The surface this nanobody covered on cytochrome c6, a photosynthetic electron carrier from Euglena gracilis, was mostly loop, with a short stretch of helix alongside. Nothing here was measured in a lab: the structures and the effects on binding were all computed.

Target sequence: GGADVFADNCSTCHVNGGNVISAGKVLSKTAIEEYLDGGYTKEAIEYQVRNGKGPMPAWEGVLSEDEIVAVTDYVYTQAGGAWANVS

Starting nanobody: DVQLQASGGGSVQAGGSLRLSCVASQNVSSFDALGWYRQVPGSQRERVALIILDIISYAGSVEGRFTISRDNAKNSIYLQMNNLKPEDSAVYYCRAENDGSYWGQGTQVTVSS

Structure prediction before any mutation:
Amino acid sequence: GGADVFADNCSTCHVNGGNVISAGKVLSKTAIEEYLDGGYTKEAIEYQVRNGKGPMPAWEGVLSEDEIVAVTDYVYTQAGGAWANVS
Amino acid sequence: DVQLQASGGGSVQAGGSLRLSCVASQNVSSFDALGWYRQVPGSQRERVALIILDIISYAGSVEGRFTISRDNAKNSIYLQMNNLKPEDSAVYYCRAENDGSYWGQGTQVTVSS
């Protein structure tokens, strides 16, 4: 599922919903709303997963369609919940 | 306008080693992410190893056996592959990313049992 996809591919840089590369661009709802084009929406999160940005690689063609959808849903849910207070 | 040239593939017996090289047409330090991916016919590409700035990550299936590195003086990244297994057989592609994403043409690795 999405948690497994995240653990396998994303957690090295986004451990516990953080960001070891770009300070402040963490995966809390508040941070995503501020920095992500399109704000805190599944559509905006999915777009960034597919296309990457700067040091974040593009995952289109590397993760399957189902995996991209699953990890997007996972990040969306965690950002509003468990990761809401990450800074 | 960014060119990546991958080389070093070949045929090897299981348990053997190969070292892949990828030479970039500009400084590898100008990219935010560098990596190796692989693809078997009929499957999607899969991540093998990434350097994102100074953070290195590996696919679980290769961790402990493969090592990614870079040499800024030679504008190159490398993949040292040890203890190769038949399931490592694939075309290996290097990738470099900043605002754009650039792929090498691939190099075939074939591991015989």

Residues are numbered sequentially along each chain, without an antibody numbering scheme. Every change was made to the nanobody, and each round was built on and compared with the current lead, the best design up to that point.

Round 1 tried E97D in CDR3, which was predicted to diminish binding. Aspartate keeps glutamate's negative charge on a side chain one carbon shorter. Neither this variant nor the starting design could be placed reliably on the target, so no particular contact could explain the drop.

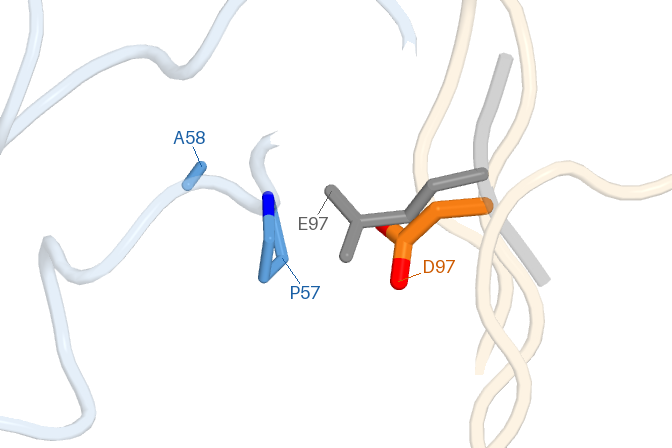
E97D near the target's Pro57 and Ala58, with the old side chain in gray, the new one in orange and target residues in blue. Only one of the repeated predictions is pictured each time, with dashes for its possible hydrogen bonds; some don't hold up in repeat predictions, and the text doesn't count them.

Round 2 combined L53W in CDR2 with R95I, E97L and N98L in CDR3, and predicted binding fell. The set added a bulky aromatic ring and replaced three charged or polar side chains with aliphatic ones. The greasier loops still found no well-defined position on the target, and no single change could be blamed.

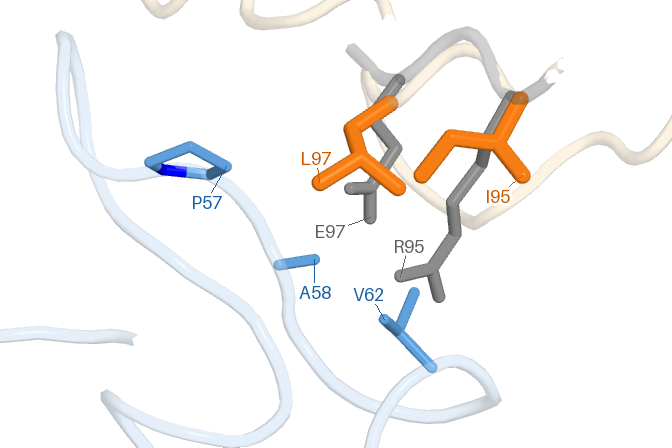
E97L and R95I with the target's Pro57, Ala58 and Val62, the old binder laid onto the new pose.

In round 3, V28I in CDR1, L53Y in CDR2, and E97N and D99G in CDR3 were together expected to diminish binding. They enlarged two side chains and removed two negative charges, with the glycine probably making CDR3 more flexible. The binding mode remained uncertain, leaving the cause unclear.

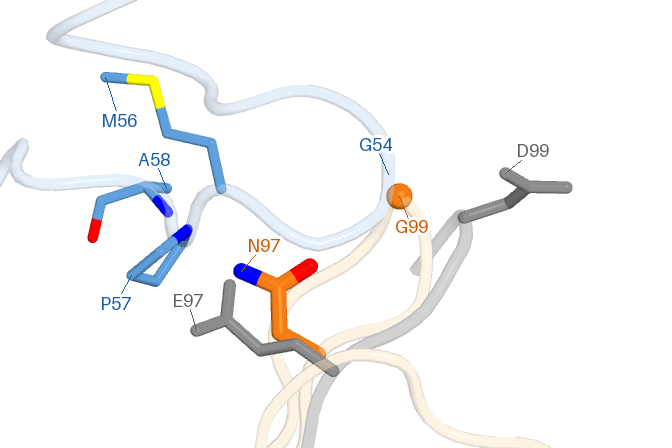
E97N and D99G beside the target's Gly54, Met56, Pro57 and Ala58.

D32S in CDR1 followed in round 4 and left predicted binding about where it was. Trading a carboxylate for a small hydroxyl did nothing to settle the nanobody onto the target. The starting design remained the current lead.

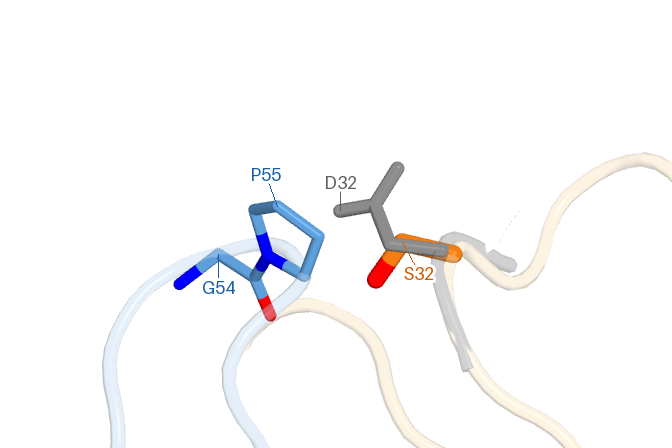
D32S near the target's Gly54 and Pro55.

Round 5 made S57D in CDR2, and this was predicted to boost binding. With serine, the model had offered no dependable arrangement of the two proteins. With aspartate it did, and the nanobody's Asp57 both hydrogen-bonded to and rested against Thr12 in the target's helix. A carboxylate reaches farther than a serine hydroxyl and is a strong hydrogen-bond acceptor, so it plausibly gave CDR2 an anchor. This variant became the current lead.

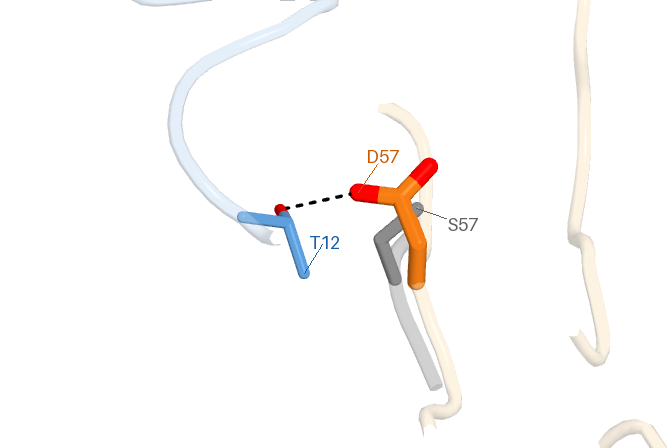
S57D next to the target's Thr12.

Round 6 tested I55L, also in CDR2, with essentially no effect on predicted binding. The nanobody's Ile55 had lain against the target's Val20 and Ile21. Leucine, the same size but branched one carbon farther out, kept Ile21 and exchanged Val20 for Thr12 and Cys13. The two ways of covering this largely nonpolar patch seemed about equivalent, and the current lead kept its isoleucine.

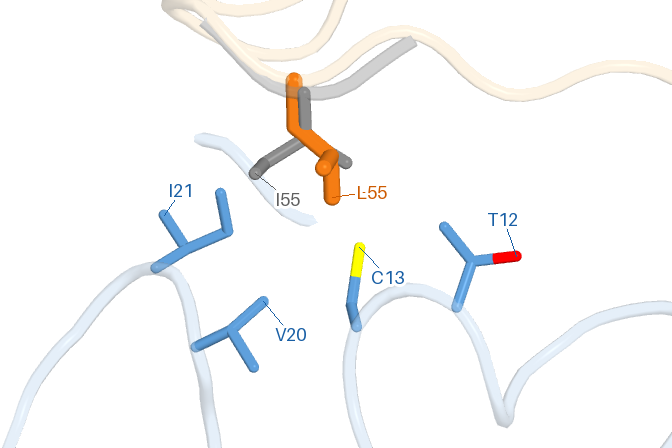
I55L among the target's Thr12, Cys13, Val20 and Ile21.

D57Q, in round 7, was computed to diminish binding. Where the nanobody's Asp57 had held the target's Thr12, glutamine left the whole placement in doubt. Glutamine can form hydrogen bonds too, but it is longer and uncharged. Taken with the serine result, this suggested that the site depended on aspartate's particular reach, its charge, or both. Asp57 stayed.

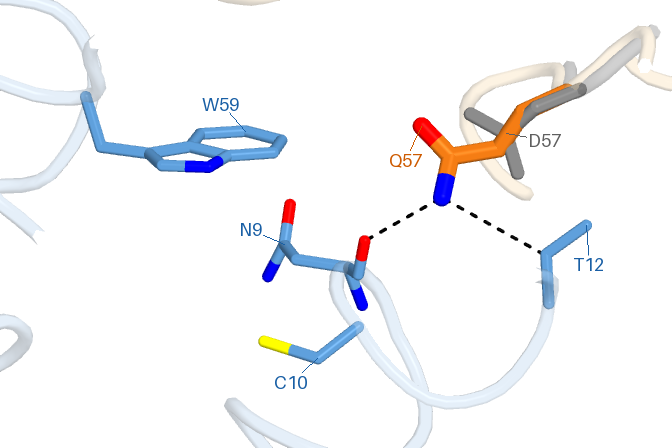
D57Q with the target's Asn9, Cys10, Thr12 and Trp59.

For round 8 the change was A33V in CDR1, and the prediction was a boost in binding. The nanobody's Ala33 had only grazed the target's Pro55, whereas valine sat against both Pro55 and Pro57. Proline rings present nonpolar faces, and valine's extra methyl groups probably filled space next to them that alanine had left empty. The current lead now carried S57D and A33V.

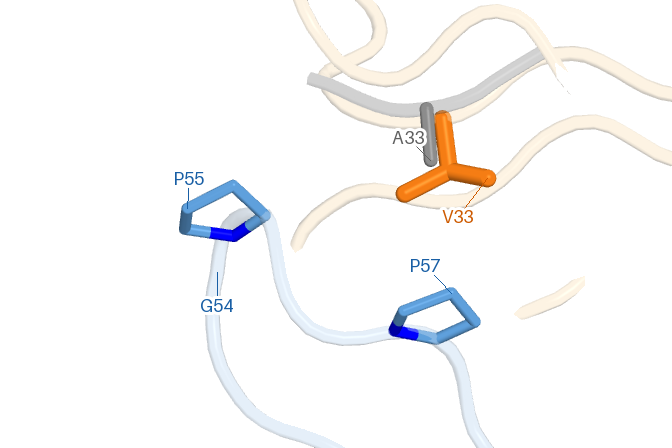
A33V beside the target's Gly54, Pro55 and Pro57.

Round 9 applied E97D to this newer background, where it was predicted to diminish binding sharply. The nanobody's Glu97 had lain across the target's Pro57 and hydrogen-bonded to the backbone of Ala58. With aspartate, the complex no longer had a trustworthy geometry. Since the charge was unchanged, the likeliest explanation was reach: the shorter side chain may have been unable to span the proline and meet the backbone. The change was dropped.

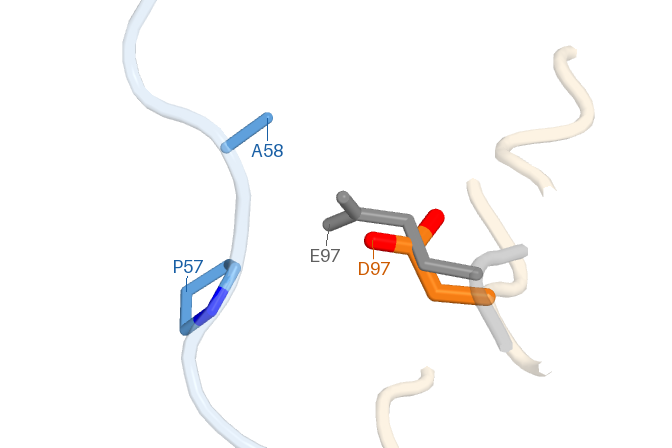
E97D alongside the target's Pro57 and Ala58.

Round 10 brought I52L and L53Y in CDR2 together with R95V and E97M in CDR3, and predicted binding fell steeply. In the current lead, the nanobody's Ile52 had touched the target's Ile21, Pro55 and Pro57, and its Leu53 had touched Pro55. Its Arg95 and Glu97 had both hydrogen-bonded to the backbone of the target's Ala58. The variant could not be positioned with any certainty. Valine and methionine are poor substitutes for those polar side chains, which was a reasonable explanation, although the CDR2 changes could also have contributed. None of the four was kept.

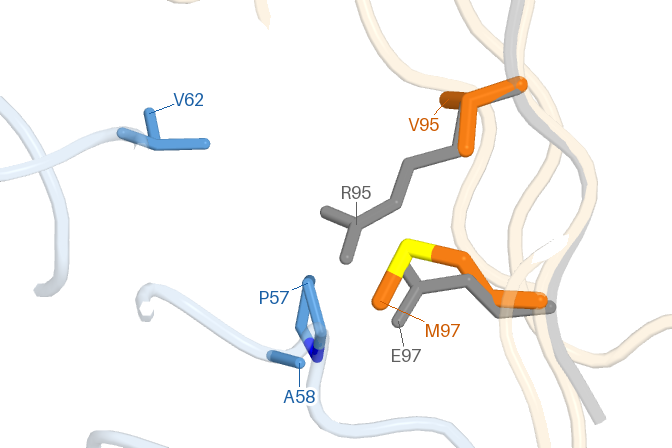
E97M and R95V with the target's Pro57, Ala58 and Val62, the variant laid onto the earlier design's pose.

R95Q alone, in round 11, was also expected to diminish binding by a large margin. The nanobody's Arg95 had reached the backbone of the target's Ala58, but glutamine made no lasting contact. The nanobody's Glu97 lost its hold on the target's Pro57 and Ala58 as well, and a new contact between its Leu50 and that proline did not compensate. Arginine's long side chain and positively charged tip suit a backbone carbonyl, and it may also have helped to position Glu97. Arg95 was retained.

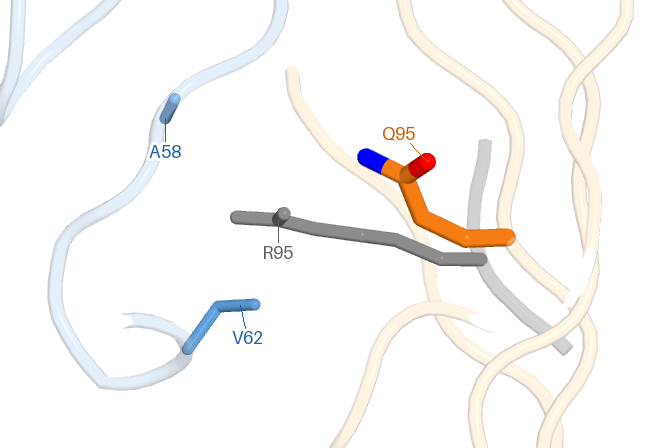
R95Q near the target's Ala58 and Val62.

Round 12 tried V33I in CDR1, and the modelled effect was to diminish binding. Isoleucine kept valine's contacts with the target's Pro55 and Pro57 and added Met56. Elsewhere, though, the nanobody's framework residue Gln44 lost its hydrogen bond to the backbone of the target's Leu63. A larger side chain branched close to the backbone may have nudged the nanobody out of its preferred position, but the contacts alone did not settle the cause. Touching more of the target had not helped, and Val33 stayed.

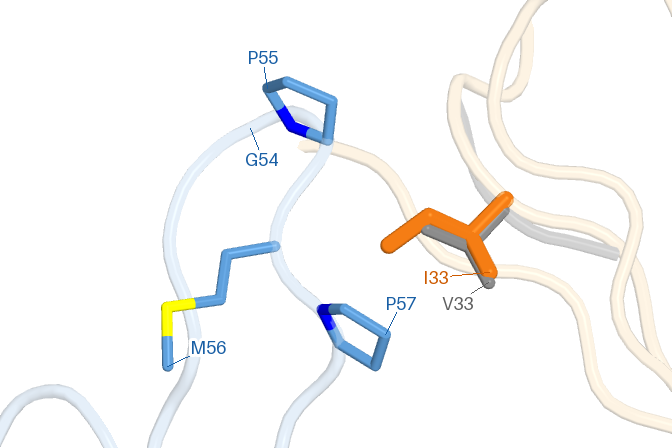
V33I against the target's Gly54, Pro55, Met56 and Pro57.

Round 13 combined I52V, I55L and I56F in CDR2 with E97Q in CDR3, a set predicted to boost binding. The nanobody's Gln97 kept glutamate's contact with the target's Pro57 and its hydrogen bond to the Ala58 backbone, and added bonds to the backbone of Gly54 and Met56. Glutamine has about the same reach as glutamate, but its amide can donate hydrogen bonds as well as accept them, which suits an exposed stretch of backbone.

In CDR2, the smaller Val52 still touched the target's Ile21 and Pro55 but gave up Pro57, which the nanobody's Leu50 now contacted. Leu55 shifted from the target's Val20 toward Thr12 and Cys13 while keeping Ile21, as in round 6. Phe56 only brushed the target's Thr12, like the isoleucine before it. E97Q offered the most appealing chemical explanation, but it was not tested alone and could not be given the credit. All four changes went into the current lead.

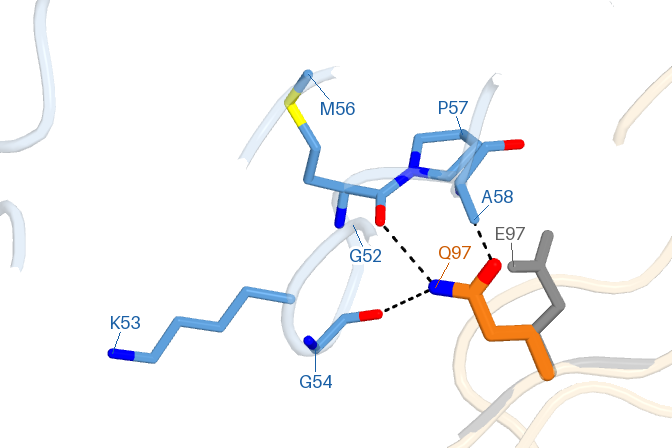
E97Q beside the target's Gly52, Lys53, Gly54, Met56, Pro57 and Ala58.

In round 14, R95F was predicted to diminish binding greatly. Arginine's hydrogen bond to the backbone of the target's Ala58 disappeared, and phenylalanine found no stable partner. The nanobody's Leu55 also came away from the target's Thr12 and Cys13, so the disturbance extended into CDR2. The ring supplied bulk without a hydrogen-bond donor, and bulk was apparently not enough. The arginine was kept.

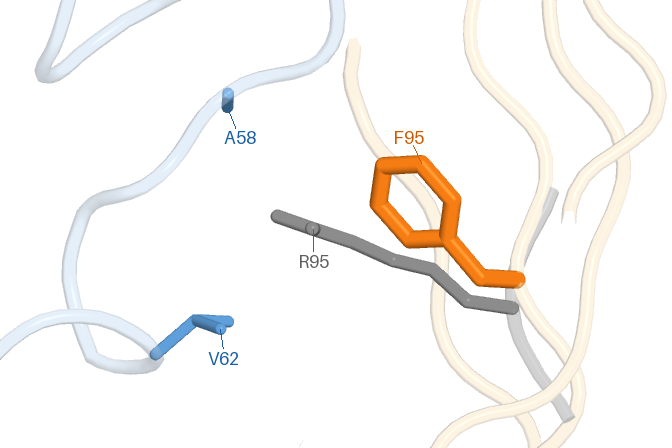
R95F near the target's Ala58 and Val62.

Round 15 made V33M, and computed binding hardly moved. Methionine retained valine's contact with the target's Pro57 but lost Pro55. The nanobody's Gln44 gave up its hydrogen bond to the Leu63 backbone and gained a contact with the target's Gly61. The same bond had been lost with V33I, so its loss did not by itself mean a worse prediction. Flexible methionine may have been easier to accommodate than isoleucine, though the two were tested in different backgrounds. Val33 remained.

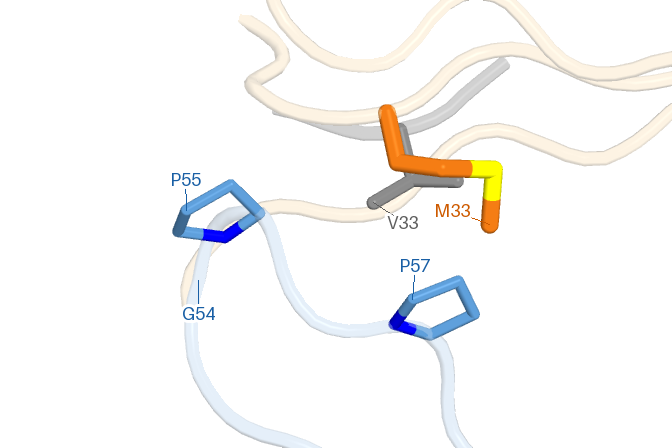
V33M with the target's Gly54, Pro55 and Pro57.

With R95T in round 16, predicted binding dropped a long way. In place of a complex with the nanobody's Arg95 bonded to the backbone of the target's Ala58, the model gave no reliable placement. Threonine is polar but probably far too short to bridge that gap. Like glutamine and phenylalanine, it could not stand in for arginine, and the current lead was unchanged.

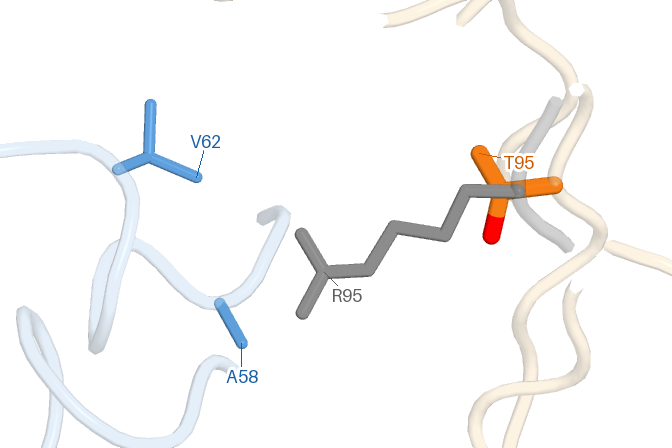
R95T near the target's Ala58 and Val62.

The best design overall was the one from round 13, carrying A33V, I52V, I55L, I56F, S57D and E97Q. It was predicted to bind far better than the starting nanobody, although confidence in its modelled interface was only moderate.

Final nanobody: DVQLQASGGGSVQAGGSLRLSCVASQNVSSFDVLGWYRQVPGSQRERVALIVLDLFDYAGSVEGRFTISRDNAKNSIYLQMNNLKPEDSAVYYCRAQNDGSYWGQGTQVTVSS

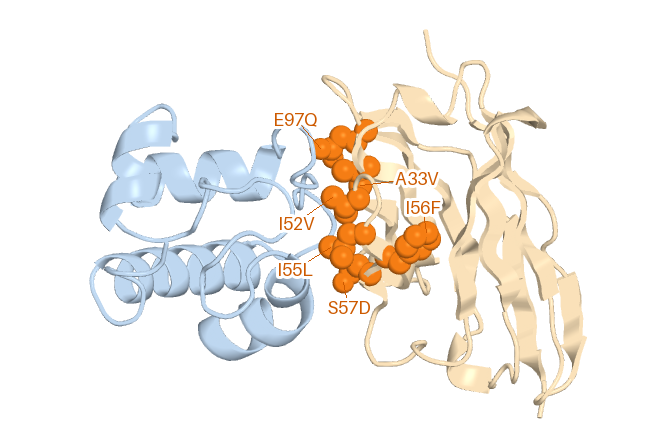
The whole final complex, with the target in pale blue, the binder in pale orange and the side chains that differ from the start as orange spheres.

For this target, the predictions favored long polar side chains in CDR3 that could reach the backbone of the loop from Gly54 to Ala58. That meant arginine at nanobody position 95, where every replacement tried brought a large predicted loss when made in a well-placed complex. At position 97 it meant glutamine or glutamate, with glutamine supported only as part of a group of changes. At the target's helix, the preference was for aspartate at nanobody position 57, hydrogen-bonded to Thr12.

Between those polar anchors, the models favored modest aliphatic side chains. The nanobody's Val33, Leu50, Val52 and Leu53 covered the target's Pro55 and Pro57, and either leucine or isoleucine served at position 55, next to the target's Ile21. The nanobody's Asp32 also touched the target's Gly54 and Pro55, though serine there made little difference in an early, poorly placed design. The framework took part as well, with Tyr37 against the target's Val62, Gln44 along Gly61, Leu63 and Ser64, and Arg47 at Asp8 and Trp59, but those positions were never varied.

The predictions argued against replacing Arg95, shortening position 97 to aspartate, putting serine or glutamine at 57, using alanine or isoleucine in place of Val33, and making sweeping hydrophobic changes to the polar residues of CDR3.